Engineer: The target is a YgiT-type zinc finger domain protein from Bacillales, and the binder is a nanobody.

Target sequence: MKCFHCGAECMAQRGNLGWTSDDGIRVTISGAKFHACPMCNTAIFPQNVKDWLEKALDQKRAIGGSPYLFLNAFAFAHS

Starting nanobody: QVQLVESGGGLVQAGASLRLSCAASGSISDYSNQILGWYRQAPGKQRELVAAITASGSTTNYADSVKGRFTISRDRAKNMVYLQMNSLKPEDTAVYYCNFKEYSIDGADNSWGQGTQVTVSS

Where is the site?

Analyst: Mostly on the target's strands and loops, taking in Met11, Asn16, the stretch from Phe34 to Ala43, and a hydrophobic patch of Trp19, Phe45 and Leu53. Numbering runs sequentially along each chain, without an antibody scheme. None of these binders has been made or tested, so structures and outcomes alike are predictions.

Engineer: Each step is compared with the best design so far, the parent sequence. What does N61H+K101L do?

Analyst: In CDR2, Asn61 hydrogen-bonds to the target's Glu9 backbone and rests against its Met11. In CDR3, Lys101 lies against target Pro38 and hydrogen-bonds to Asn41. The pair is computed to be unfavorable, and the variant cannot be placed reliably. Leucine cannot make lysine's side-chain hydrogen bond, which may contribute, but either mutation could be responsible.

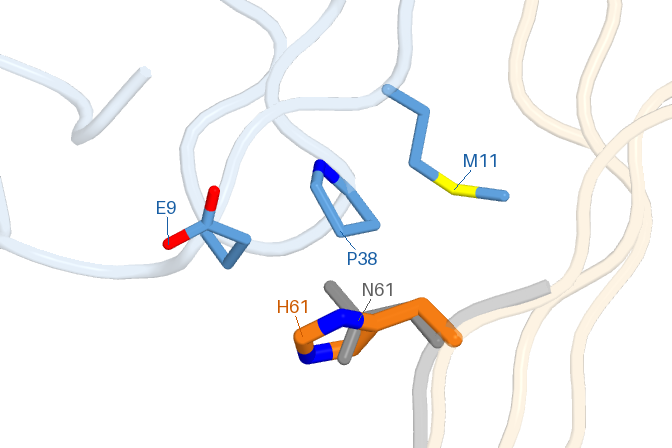
N61H is overlaid on the earlier pose near target Glu9, Met11 and Pro38, with the old side chain gray, the new one orange and target residues blue. Only one of the repeated predictions is pictured each time, with dashes for its possible hydrogen bonds; only those that persist from model to model count as bonds in the text.

Engineer: What about Y31W+S32T in CDR1?

Analyst: Binder Tyr31 grazes target Asn16, and Ser32 skims the target from Gln13 to Asn16. The result is computed to be about neutral, so the parent sequence stays. Thr32 meets target Gly15 and bonds to the Asn16 backbone, and binder Asp30 and Asn33 also gain bonds to that asparagine. Trp31 finds no lasting partner. Extra contacts alone do not guarantee a better design.

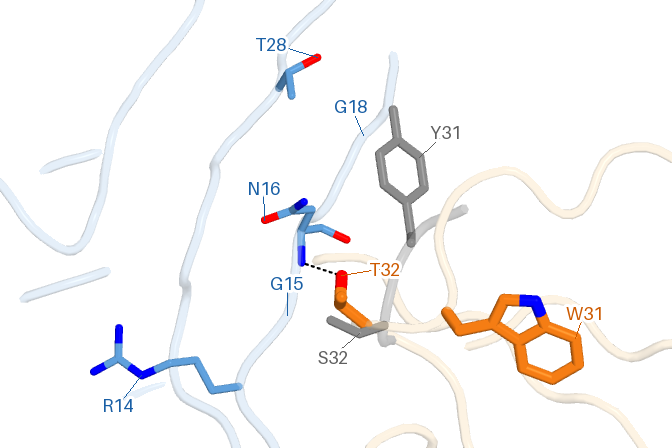
Y31W+S32T is shown near target Arg14, Gly15 and Asn16.

Engineer: And K101W+N110S in CDR3?

Analyst: Binder Lys101 and Asn110 both hydrogen-bond to target Asn41, and the lysine also touches Pro38. This step is computed to be unfavorable, with no dependable binding arrangement. A bulky ring and a shorter polar side chain plausibly disrupt the bonding around target Asn41.

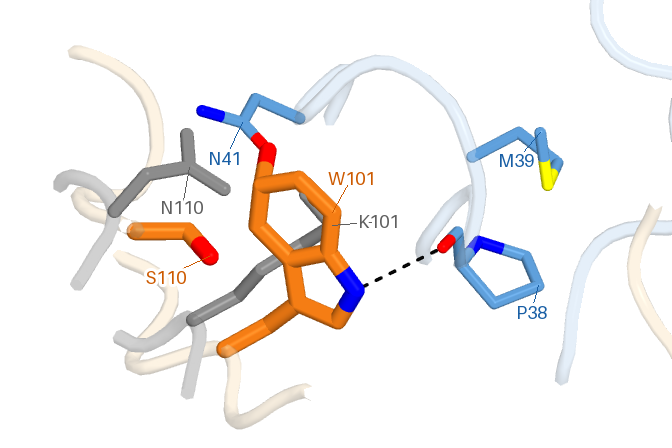
K101W+N110S appears beside target Pro38, Met39 and Asn41.

Engineer: How does I105E+D106Y fare in the same loop?

Analyst: Binder Ile105 sits against target Trp19, Phe45 and Leu53, while Asp106 only brushes that tryptophan. The change is computed to be unfavorable. No trustworthy pose emerges, but a likely cost is pressing a charged glutamate, which prefers water, against a hydrophobic patch.

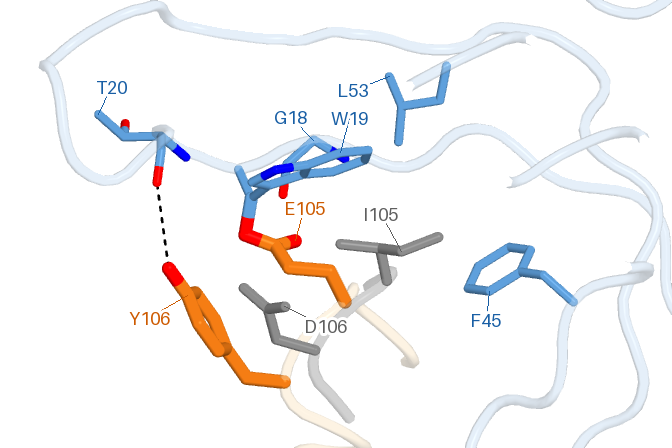
I105E+D106Y is drawn with target Trp19, Phe45 and Leu53.

Engineer: What happens with N33T+A52L?

Analyst: Asn33 in CDR1 contacts target Leu17, and Ala52 in CDR2 contacts target Met11. Together the mutations are computed to be unfavorable, and the geometry of the complex becomes uncertain. Leucine may crowd the methionine, or branched threonine may fit CDR1 poorly.

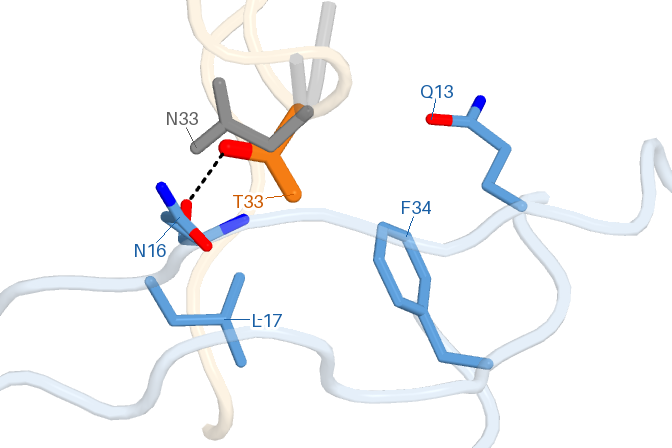
N33T is shown near target Gln13, Asn16, Leu17 and Phe34.

Engineer: And I35V+I105M?

Analyst: Ile35 in CDR1 touches target Met11 and Ala36, and binder Ile105 covers the hydrophobic patch. The computed outcome is essentially unchanged, and neither mutation is kept. Val35 holds only target Met11, while Met105 keeps the whole patch, as might be expected of another nonpolar chain. Elsewhere, binder Tyr31 reaches target Leu17, and binder Thr59 bonds to the target's Ala12 backbone.

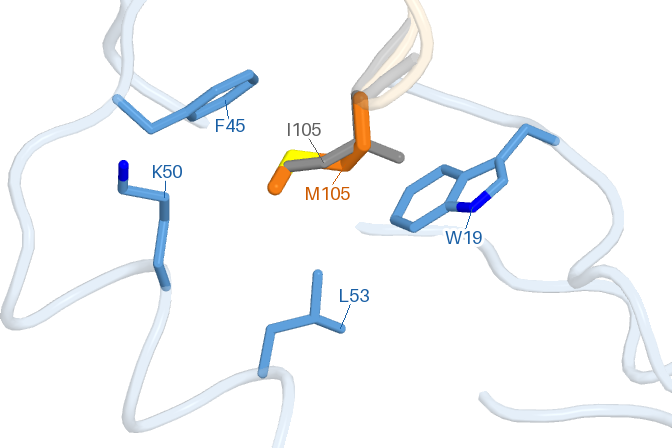
I105M appears with target Trp19, Phe45 and Leu53.

Engineer: What does Y103F+I105Y do in CDR3?

Analyst: Binder Tyr103 lies among target Phe34, Ala36, Asn41, Thr42 and Ala43, and bonds to the Cys37 backbone. Ile105 faces the hydrophobic patch. The pair is computed to be favorable and enters the parent sequence. Phe103 keeps the packing without the hydrogen bond, and Tyr105 covers the same patch. Binder Asn33 and Lys101 gain bonds to the backbones of target Asn16 and Pro38, respectively. A ring may suit the target's aromatic Trp19 and Phe45, although the credit cannot be divided between the mutations.

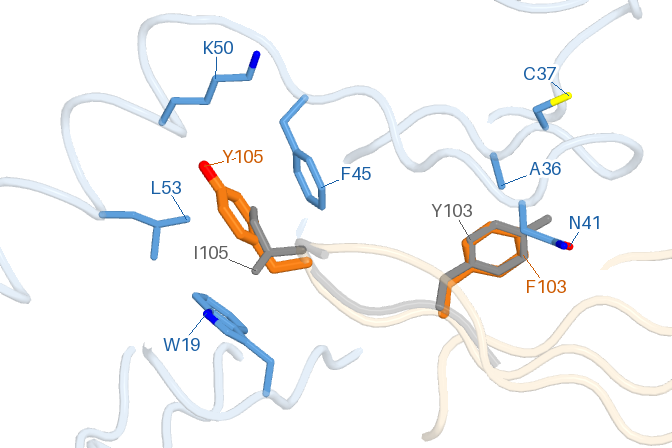
Y103F+I105Y is shown among target Trp19, Ala36, Cys37, Asn41 and Phe45.

Engineer: How about S32G+I53E?

Analyst: Ser32 in CDR1 has only glancing contact with target Asn16, as does Ile53 in CDR2 with target Met11. This step is computed to be favorable, and both mutations carry forward. Neither new residue makes much contact, and binder Leu49 leaves target Pro38, but binder Tyr31 now forms a backbone-to-backbone hydrogen bond with target Asn16. Glycine's flexibility may permit that pairing, though Glu53 could also contribute.

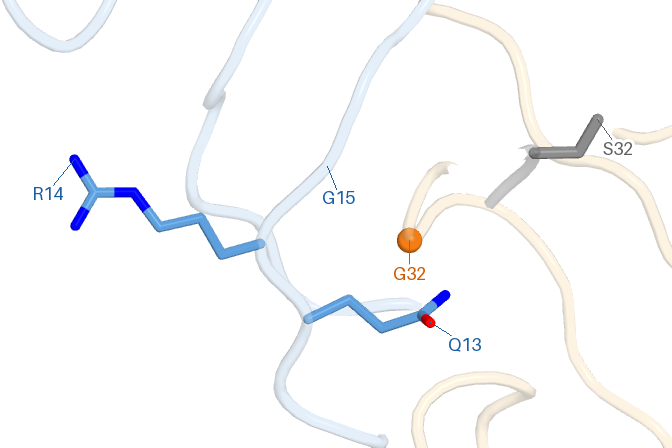
S32G is shown near target Gln13, Arg14 and Gly15, with the old binder overlaid on the new pose.

Engineer: What about Y31W+D109Y?

Analyst: Binder Tyr31 has that backbone bond, and Asp109 in CDR3 has no persistent target contact. Computed to be favorable, this variant becomes the parent sequence. Trp31 keeps the bond and settles against target Asn16 and Leu17, while binder Leu49 regains target Pro38. Tyr109 has no steady partner, so the larger ring at 31 is the more visible explanation. Tryptophan makes no such contact in Y31W+S32T, suggesting that it depends on the surrounding loop.

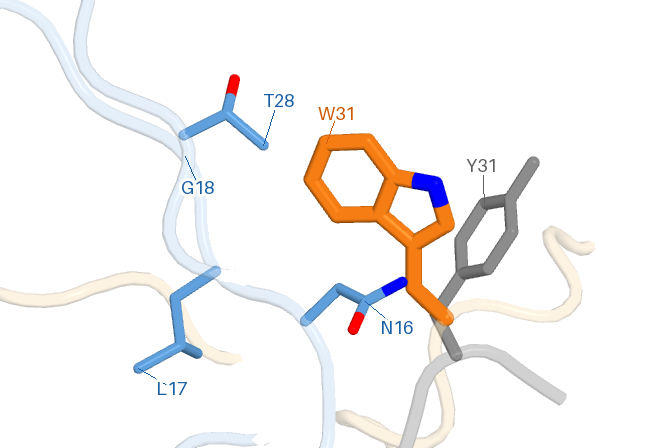
Y31W appears beside target Asn16, Leu17, Gly18 and Thr28.

Engineer: And W31S+Y105F?

Analyst: Binder Trp31 rests on target Asn16 and Leu17, and Tyr105 on the hydrophobic patch. The combination is computed to be unfavorable. Ser31 preserves the backbone bond but loses the packing, while Phe105 retains the patch. Losing the large ring is a likely cost, though the missing hydroxyl at 105 may matter too.

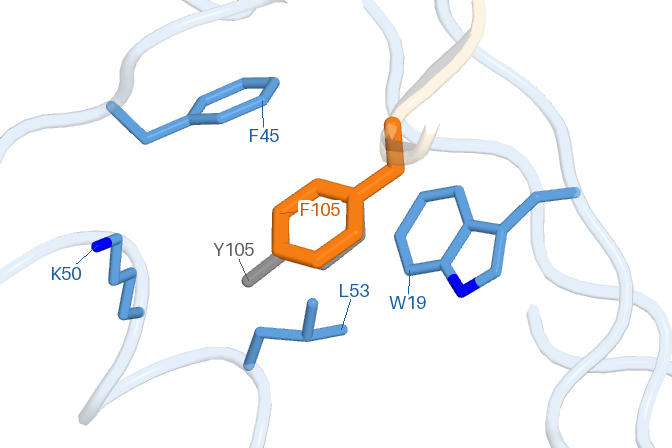
Y105F is drawn with target Trp19, Phe45, Lys50 and Leu53.

Engineer: What comes of T59G+F103H?

Analyst: Thr59 in CDR2 touches target Met11 and bonds to the Ala12 backbone. Binder Phe103 contacts target Phe34, Ala36, Asn41 and Thr42. The effect is computed to be unfavorable. Gly59 loses the bond and scarcely reaches the methionine. His103 stays in the site and bonds to the target's Thr42 backbone, but it no longer touches target Asn41, to which binder Lys101 also loses its bond. These losses probably outweigh the gains.

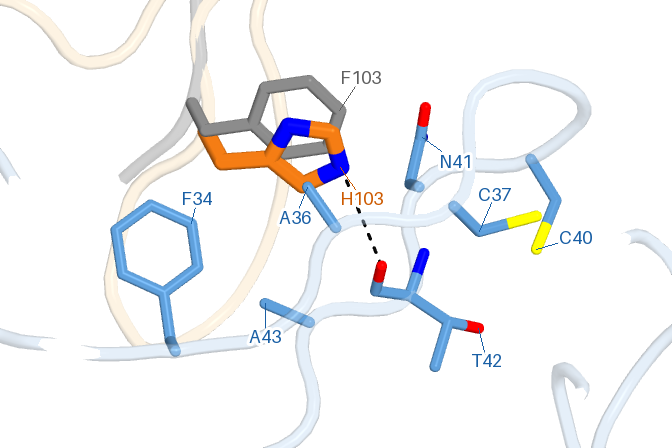
F103H is shown among target Phe34, Ala36, Asn41, Thr42 and Ala43.

Engineer: How does K101N+Y105F compare?

Analyst: Binder Lys101 spans target Pro38 and Asn41, and Tyr105 occupies the hydrophobic patch. This pair is also computed to be unfavorable. Asn101 still bonds to target Asn41 but misses Pro38, binder Leu49 also leaves that proline, and binder Asn110 loses its hydrogen bond. Lysine's reach may be important. However, Phe105, despite keeping its contacts, is shared with another losing variant and cannot be cleared.

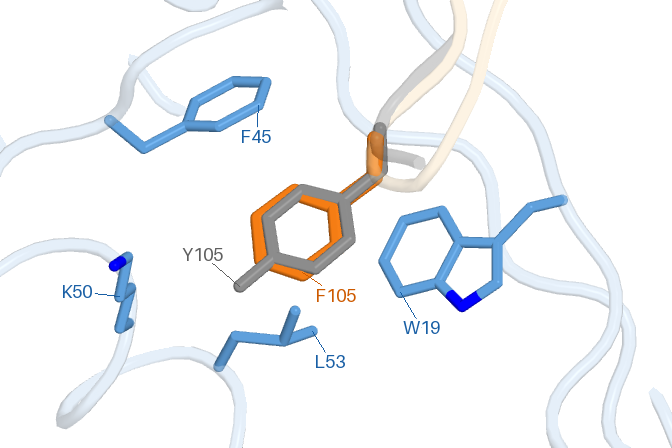
Y105F appears near target Trp19, Phe45, Lys50 and Leu53.

Engineer: What about S104G+D106N?

Analyst: In CDR3, Ser104 lightly contacts target Leu17, Gly18 and Ala43, and Asp106 grazes target Trp19. The step is computed to make little difference, so the parent sequence stands. Both replacements remain marginal to the interface, which may explain the tolerance, although binder Phe103 loses contact with target Thr42.

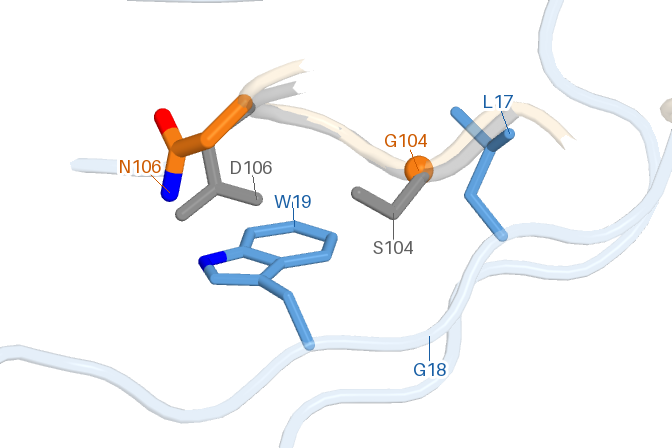
S104G+D106N is shown beside target Leu17, Gly18 and Trp19.

Engineer: And W31Y+E102D?

Analyst: Binder Trp31 pairs with the target's Asn16 backbone and leans on Asn16 and Leu17, whereas Glu102 in CDR3 has no stable target contact. The change is computed to be strongly unfavorable. Neither new residue holds the target, and binder Thr54 loses target Met11. Losing the anchor at 31 probably matters. Yet tyrosine makes that backbone bond in an earlier parent sequence, so Asp102 may be acting indirectly.

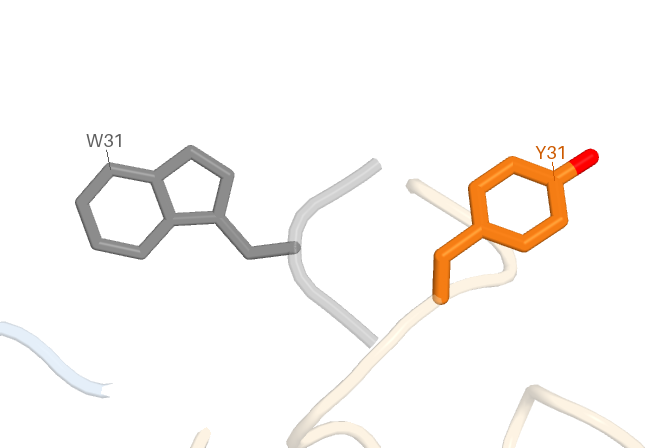
W31Y is shown with the old binder overlaid on the new pose and no target residue close enough to draw.

Engineer: What does N33Q+T54S do?

Analyst: Binder Asn33 bonds to the target's Asn16 backbone, and Thr54 in CDR2 sits against target Met11 and Gln13. Though chemically conservative, the pair is computed to be strongly unfavorable. Gln33 touches target Gly15 and Phe34 without making the bond, and Ser54 retains only faint contacts. An extra methylene probably misplaces the amide, while a missing methyl thins the packing.

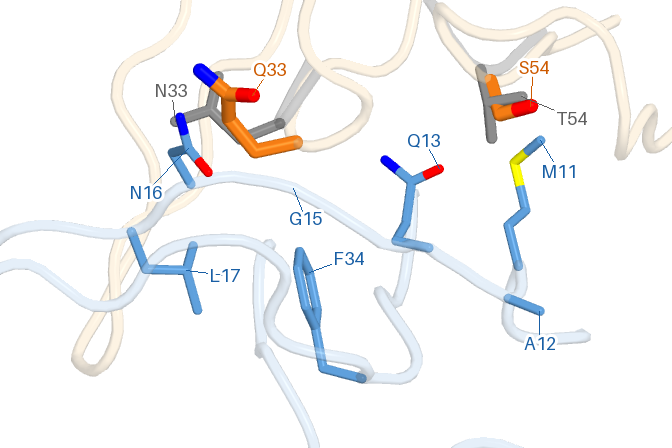
N33Q+T54S appears with target Met11, Gln13, Gly15, Asn16 and Phe34.

Engineer: How about A52G+F103T?

Analyst: Binder Ala52 touches target Met11, and Phe103 fills the site beside target Phe34 and Ala36. The outcome is computed to be markedly unfavorable, and no reliable complex is predicted. Both mutations remove nonpolar surface, presumably leaving those parts of the target poorly covered.

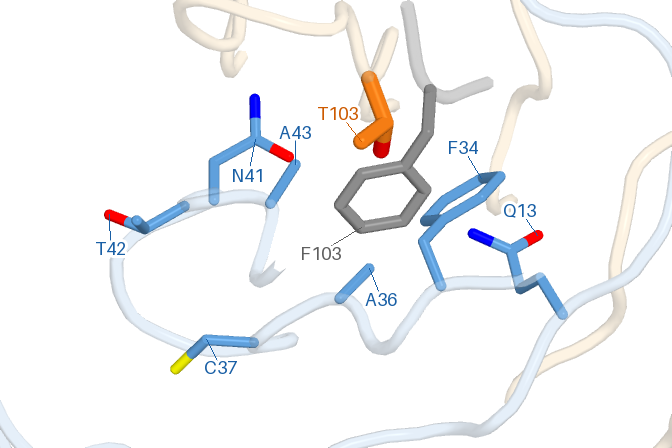
F103T is drawn among target Phe34, Ala36, Asn41 and Thr42.

Engineer: And G32T+T59I?

Analyst: Binder Gly32 skims target Gln13 to Gly15, while Thr59 engages target Met11 and the Ala12 backbone. This step is computed to be unfavorable by a wide margin. Thr32 gains a backbone bond to target Gln13, but binder Trp31 loses its bond to target Asn16 and its contact with Leu17. Ile59 touches target Met11 and Ala12 without hydrogen bonding. A branched residue at 32 may reshape CDR1, with the lost hydroxyl at 59 adding to the cost.

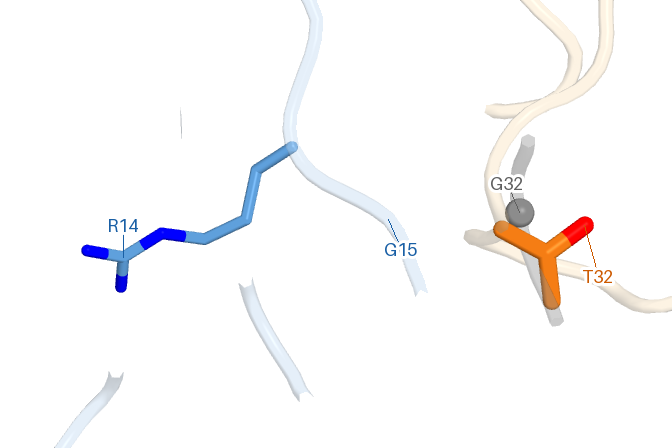
G32T is shown next to target Arg14 and Gly15.

Engineer: What happens with N33K+F103K?

Analyst: Binder Asn33 supplies a bond to the target's Asn16 backbone, and Phe103 supplies a ring beside target Phe34 and Ala36. The lysines are computed to be strongly unfavorable, leaving the binder's placement unresolved. Lysine is probably too long for the bond at 33 and costly to bury at 103.

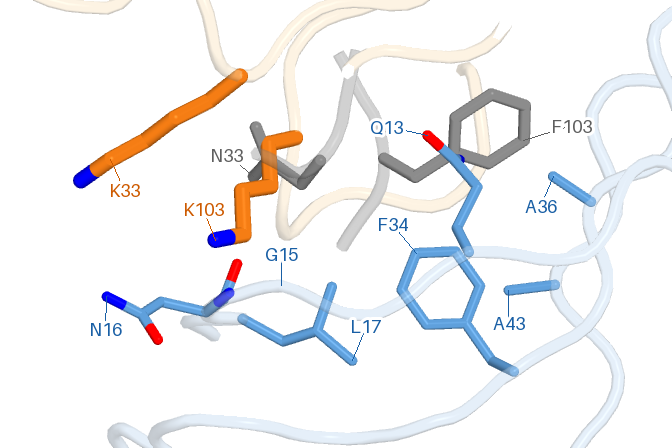
N33K+F103K is overlaid on the earlier pose near target Asn16, Leu17, Phe34 and Ala36.

Engineer: What about N33V+Q34H?

Analyst: Binder Asn33 has the same bond to target Asn16, and its neighbor Gln34 just reaches target Gln13. The computed effect is heavily unfavorable. Val33 contacts target Gln13, Gly15, Leu17 and Phe34, and binder His34 makes a backbone bond to target Gln13. However, the bond from position 33 disappears, along with binder Trp31's hold on target Asn16 and Leu17. The new packing seems a poor substitute for that arrangement.

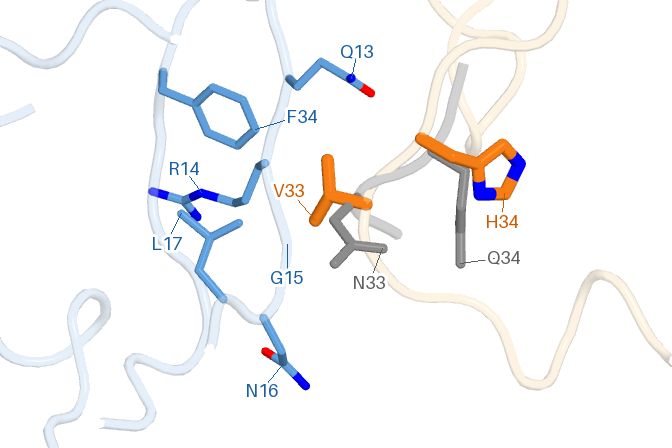
N33V+Q34H appears with target Gln13, Gly15, Asn16, Leu17 and Phe34.

Engineer: Which design is best overall?

Analyst: The one carrying Y31W+S32G+I53E+Y103F+I105Y+D109Y. It is computed to be far more favorable than the start, with a confidently predicted interface.

Final nanobody: QVQLVESGGGLVQAGASLRLSCAASGSISDWGNQILGWYRQAPGKQRELVAAETASGSTTNYADSVKGRFTISRDRAKNMVYLQMNSLKPEDTAVYYCNFKEFSYDGAYNSWGQGTQVTVSS

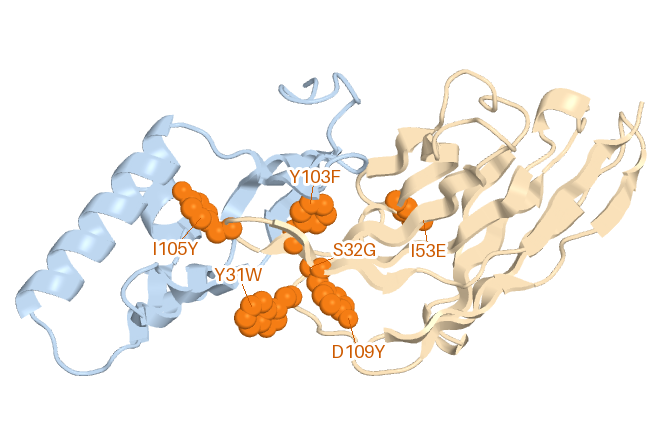
The final complex is shown with the target pale blue, the binder pale orange and side chains that differ from the start as orange spheres.

Engineer: So what does this target want from a binder?

Analyst: In CDR3, the predictions favor phenylalanine at 103 beside target Phe34 and Ala36, and tyrosine at 105 against target Trp19, Phe45 and Leu53. Binder Lys101 and Asn110 provide polar partners for target Asn41. In CDR1, they favor a large tryptophan at 31, a flexible glycine at 32 and a short amide, asparagine, at 33, which together engage the target around Asn16.

Binder Ile35, Ala52, Thr54, Thr59 and Asn61 surround target Met11 with small or medium side chains, while framework Tyr39 and Leu49 hold target Pro38. The contacts do not explain any benefit from binder Glu53 or Tyr109.

The predictions argue against lysine or threonine at 103, glutamate at 105, replacing binder Asn33 or Lys101, and trimming the side chains around target Met11, although each warning rests on paired mutations. They favor preserving the bonds to the target's Asn16 backbone over adding contacts at their expense.